Mutating a nanobody against a CoA-binding domain-containing protein

Our target is a CoA-binding domain-containing protein, or possibly one domain of it, with this sequence: MIERVVRGMRTVAVVGASASPDRPSHQVARYLLDRGVDVVAVNPNLDELFGRPAYPTLLALPGPVDVVDVFRRPEAVPTIAEQAVALGAGALWLQFGVISEEGARIAAEGGLDVVVDRCLKVEHALLR

Here is the starting nanobody, numbered straight along the chain rather than by an antibody scheme: QVQLVESGGGLVQAGGSLRLSCAASGFTDPILNMAWYRQAPGKEREWVAAINTGNGSTRYADSVKGRFTISRDNAKNTVYLQMNSLKPEDTAVYYCNVHTLVAPNVFKRYWGQGTQVTVSA

Every effect we discuss rests on how a computer model rates the interface it predicts, so structures and outcomes alike are computed, not measured.

We begin with N105D, in the binder's CDR3, and the predicted effect is positive. The asparagine rests against the target's T79 and hydrogen bonds to its Q83, and the aspartate does just the same. The contacts alone don't explain the gain, though a carboxylate may accept that bond more readily. We keep D105, and this design becomes the template, the best so far, on which we build and against which we compare.

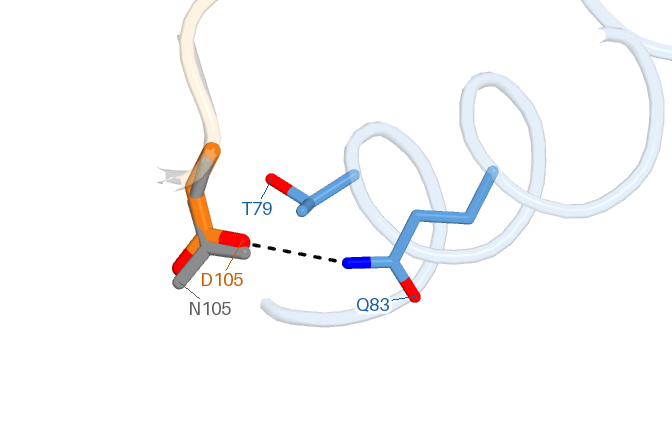
N105D beside target T79 and Q83, with the old side chain in gray, the new one in orange and target residues in blue. Throughout, dashed lines are the polar contacts of just the one model drawn; the discussion ignores those that don't recur across predictions.

Trial 2 is L101W, also in CDR3, and its predicted effect is strongly negative. The leucine makes a hydrophobic contact with the target's L59. With tryptophan there, the model cannot place the nanobody reliably, so we have no new contacts to trust. The indole is probably too large for the spot.

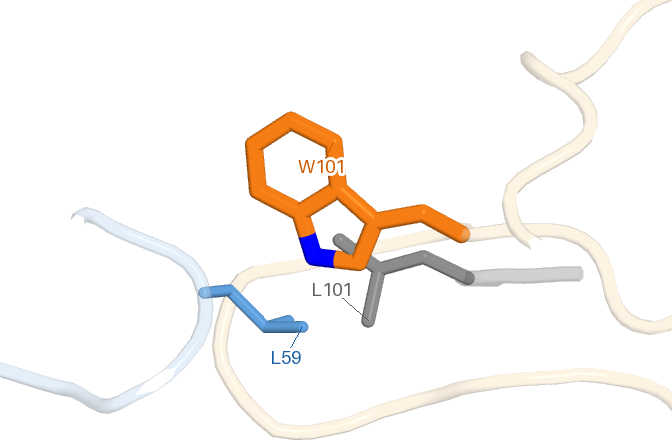
L101W near target L59, with the variant laid onto the template's pose.

Next we take N52I/R59T/R109N, spanning CDR2 and CDR3, and get a large negative effect. In the template, the binder's N52 hydrogen bonds to the backbone of target A86 and L87. Its R59 lies along target G88, A89 and G90, bonding to the backbone of A89, and its R109 forms a salt bridge with target E82. The variant has no dependable binding mode, and we cannot say which mutation is responsible.

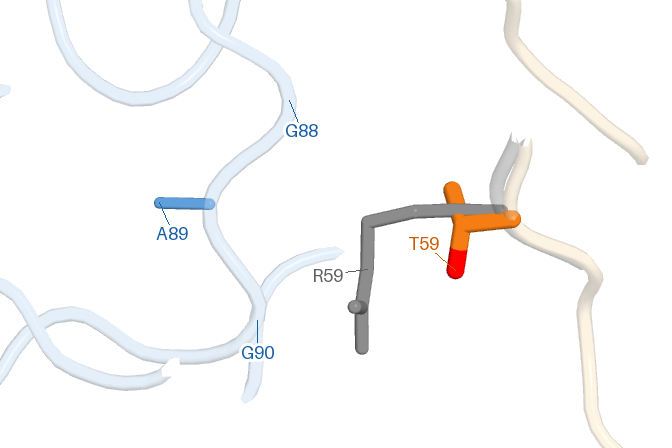
R59T by target G88, A89 and G90, with the variant superimposed on the template's pose.

Trial 4 moves to CDR1 with L32Y, which comes out sharply negative. The leucine touches A86, in a target helix, whereas the tyrosine leaves the docking uncertain. A likely reading is that a long aromatic side chain cannot fit this close to the helix.

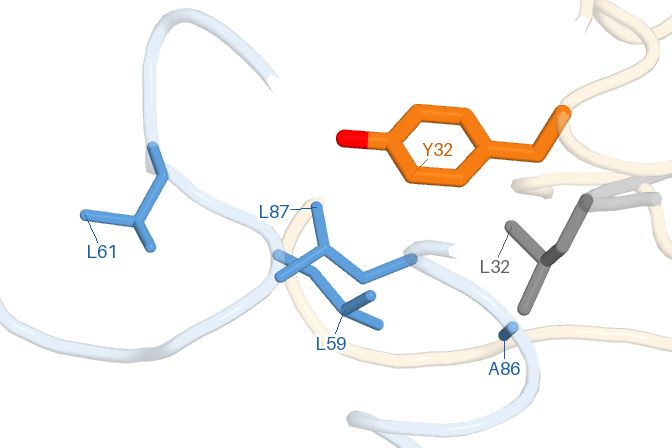
L32Y with target L59, L61, A86 and L87.

For L32V/N52T/S57Y, the prediction is again strongly negative. These mutations alter the binder's contact with target A86, its hydrogen bonds to the target backbone, and the serine that rests on target P64. No convincing complex emerges. Shorter reach at binder positions 32 and 52 could matter, as could bulk at 57, but the trial doesn't separate them.

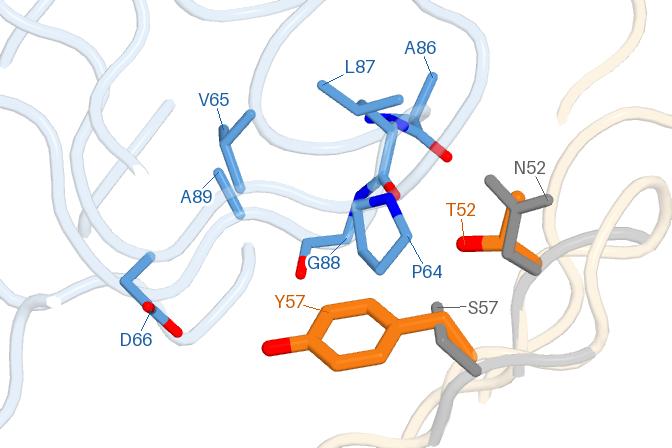
N52T and S57Y overlaid on the template's pose, near target P64, V65, D66 and A86 through A89.

Trial 6 returns to CDR3 with D105H, and the effect is large and negative. Where the aspartate engages target T79 and Q83, histidine gives no reliable arrangement. Since asparagine and aspartate both make those contacts, I infer that the site suits a short polar side chain better than a ring.

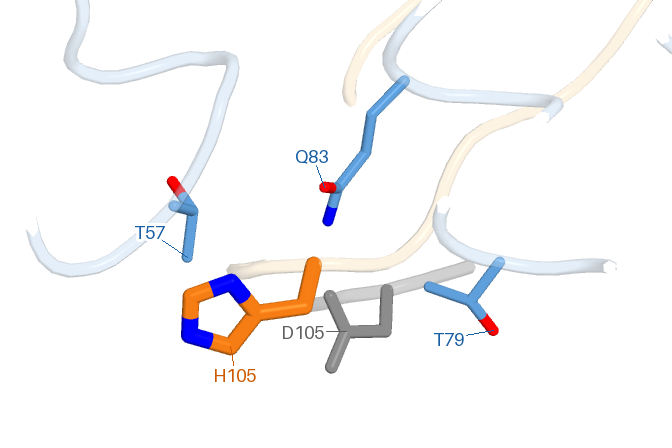
D105H placed on the template's pose, with target T57, T79 and Q83.

Now consider N52F in CDR2, whose predicted effect is heavily negative. The asparagine bonds to the backbone of target A86 and L87, and with phenylalanine the model is unsure where the nanobody sits. Exposed backbone generally needs a polar partner, and a phenyl ring adds bulk without offering one, which plausibly explains the loss.

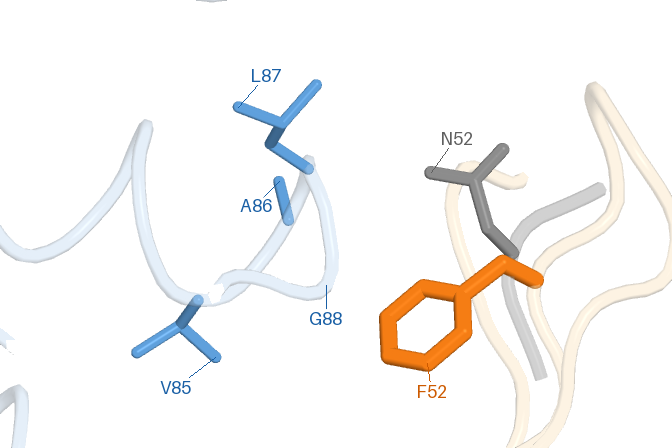
N52F alongside target V85, A86, L87 and G88.

With R59L in the binder's CDR2, trial 8 gives a strongly negative result. Arginine lays its long side chain over the target loop from G88 to G90 and hydrogen bonds to the backbone there. The leucine variant cannot be docked with any certainty, suggesting that hydrophobic contact alone is not enough for this loop.

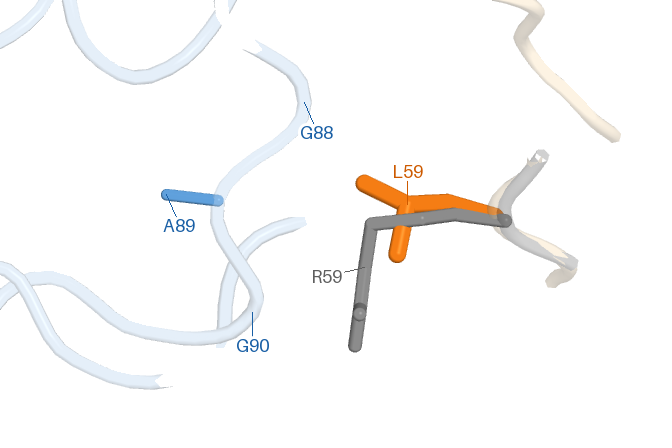
R59L near target G88, A89 and G90, shown on the template's pose.

Trial 9, H99R in CDR3, is negative by a wide margin. The histidine hydrogen bonds to target E82 and sits against V85 and A86. You might expect arginine to pair well with that glutamate, yet the model finds no trustworthy pose. Perhaps the side chain is too long for a position so near the helix.

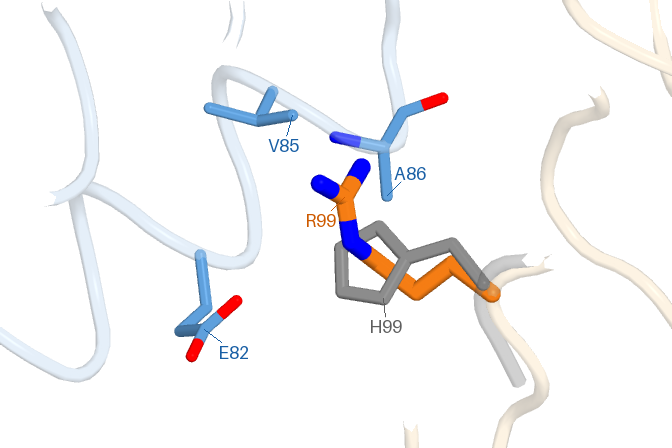
H99R laid onto the template's pose, with target E82, V85 and A86.

We then change all three CDRs with L32F/N55D/F107E, and the predicted effect is strongly negative. In the template, binder L32 meets target A86, binder N55 only grazes target G63 and P64, and binder F107 covers target L59, E82 and Q83. The variant's placement is unresolved. Swapping that ring for a negative charge beside target E82 looks unfavorable, but the other mutations may contribute too.

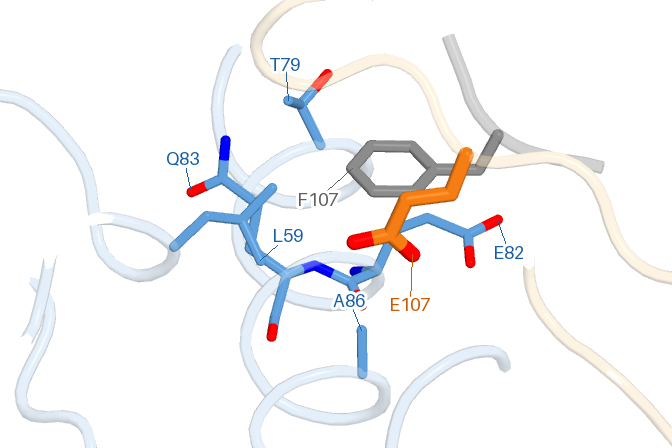
F107E on the template's pose, among target L59, T79, E82, Q83 and A86.

Trial 11 is N55P/S57G/R59H, all in CDR2, and it has a large negative effect. The original residues span the target loops around P64 and A89, and their replacements yield no credible complex. Proline and glycine could reshape CDR2, and histidine lacks arginine's reach, but we cannot divide the loss among them.

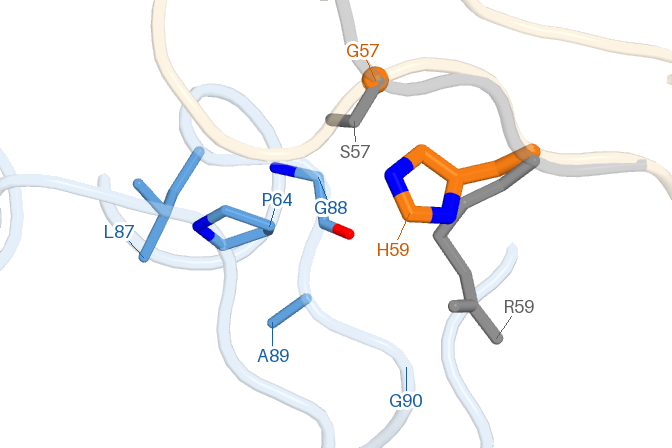
R59H and S57G superimposed on the template's pose, with target P64 and L87 through G90.

Trial 12 is R109H in CDR3, and the predicted effect is strongly positive. The salt bridge to target E82 becomes a hydrogen bond. Meanwhile, binder H99 gains packing against E82, and binder R59 loses its contact with target G90. A compact partner may let CDR3 settle more snugly around the glutamate, so a salt bridge is not automatically the better choice. H109 joins D105 in the template.

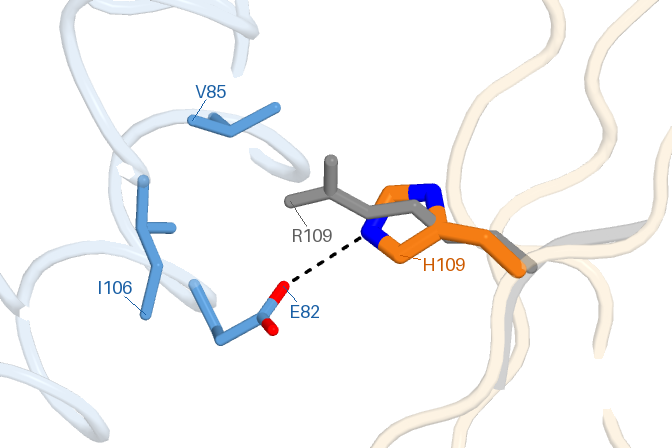
R109H with target E82, V85 and I106.

On that template we try G54K in CDR2, which proves strongly negative. The glycine has no consistent contact with the target, and the lysine variant has no reliable pose. There is no lost glycine contact to blame, so the contacts leave this result unexplained.

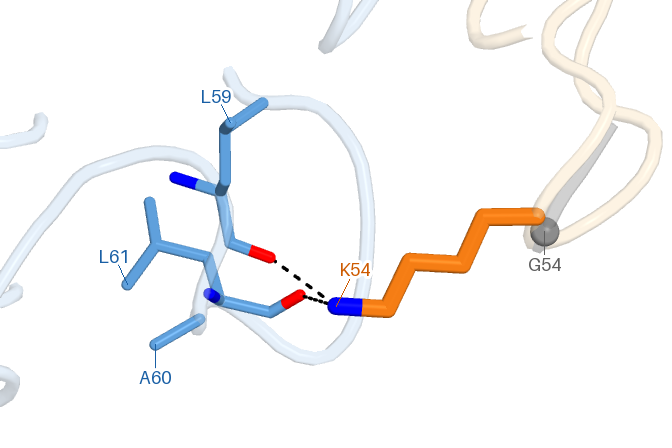
G54K near target L59, A60 and L61.

From H99L in CDR3 we also get a large negative effect. The histidine lies against target E82, V85 and A86 and hydrogen bonds to E82. Leucine cannot make that bond, and the docking becomes uncertain. In this template, at least, the histidine's contacts seem hard to spare.

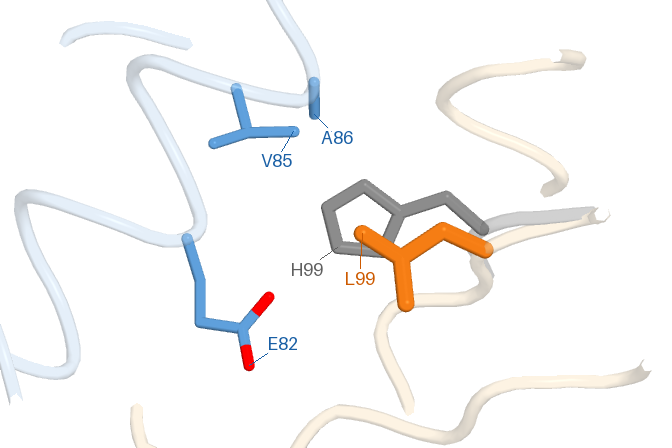
H99L overlaid on the template's pose, beside target E82, V85 and A86.

Trial 15 is the combination G54K/N55F/H99L, and its predicted effect is positive. Binder K54 now hydrogen bonds to the backbone of target L59 and L61. Where the binder's N55 merely brushes target P62, G63 and P64, F55 presses against them and reaches L87 as well. Binder L99 retains only the contact with target A86, while binder N33 and S57 lose touch with target A86 and P64, respectively.

Notice that G54K and H99L are each strongly negative alone. An aromatic ring suits a surface of prolines and leucine, so F55 may anchor CDR2 in a way that accommodates them. But we have no variant with N55F alone, so the credit belongs to the combination, and all three mutations enter the template.

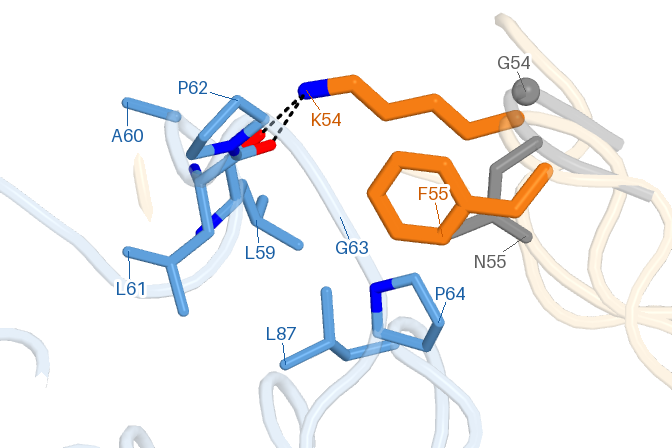
N55F and G54K with target L59 through P64 and L87.

Trial 16 makes R59Q in the binder's CDR2, with a sharply negative effect. In this template the arginine covers target G88, A89 and G90 and bonds to the backbone of A89 and G111. Glutamine holds no lasting contact with the target, and the nanobody shifts position. As with leucine earlier, the replacement probably lacks the reach or the charged tip that this site favors.

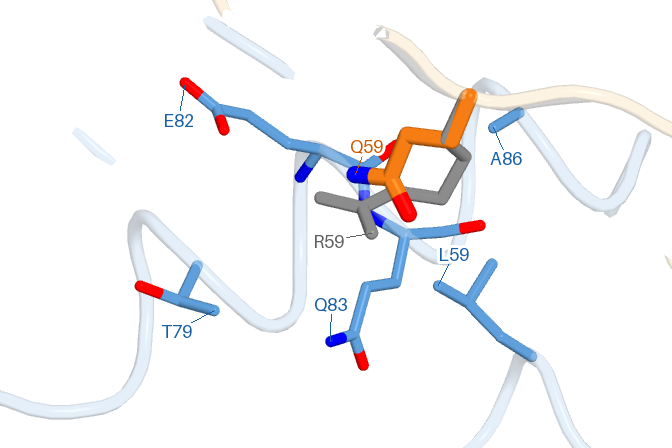
R59Q with the old binder laid onto the new pose, showing target L59, T79, E82, Q83 and A86.

Our best design is therefore the one from trial 15, carrying G54K/N55F/H99L/N105D/R109H. Relative to the start, the predicted effect is strongly positive, and the interface is modelled with confidence. Its sequence is: QVQLVESGGGLVQAGGSLRLSCAASGFTDPILNMAWYRQAPGKEREWVAAINTKFGSTRYADSVKGRFTISRDNAKNTVYLQMNSLKPEDTAVYYCNVLTLVAPDVFKHYWGQGTQVTVSA

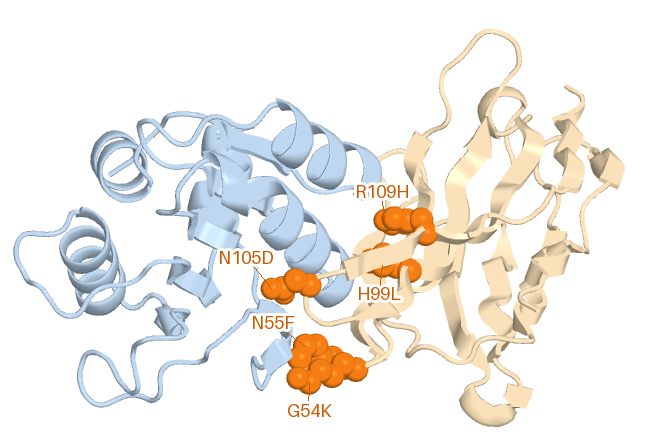
The whole final complex, with the target in pale blue, the binder in pale orange and the side chains that differ from the start as orange spheres.

So what does this target want from a binder? Along the target helix from T79 to A86, the predictions favor compact polar partners, with binder D105 facing target Q83 and binder H109 facing target E82. They also favor retaining the hydrophobic contacts, with binder L32 on target A86, and binder L101 and F107 on target L59.

Around the target's loops, they favor hydrogen bonds to backbone, from an asparagine at binder position 52 and a long arginine at 59. They favor the binder's K54, aromatic F55 and L99 as a set. The framework's Y37 bonds to the backbone of target E109 and its W47 lies on target G110 and G111, although no trial tests either.

The predictions argue against large aromatics at binder positions 32, 52 and 101, histidine at 105, arginine at 99, and shorter replacements for R59. They also discourage taking G54K or H99L alone, because a mutation's value here depends on the mutations that accompany it.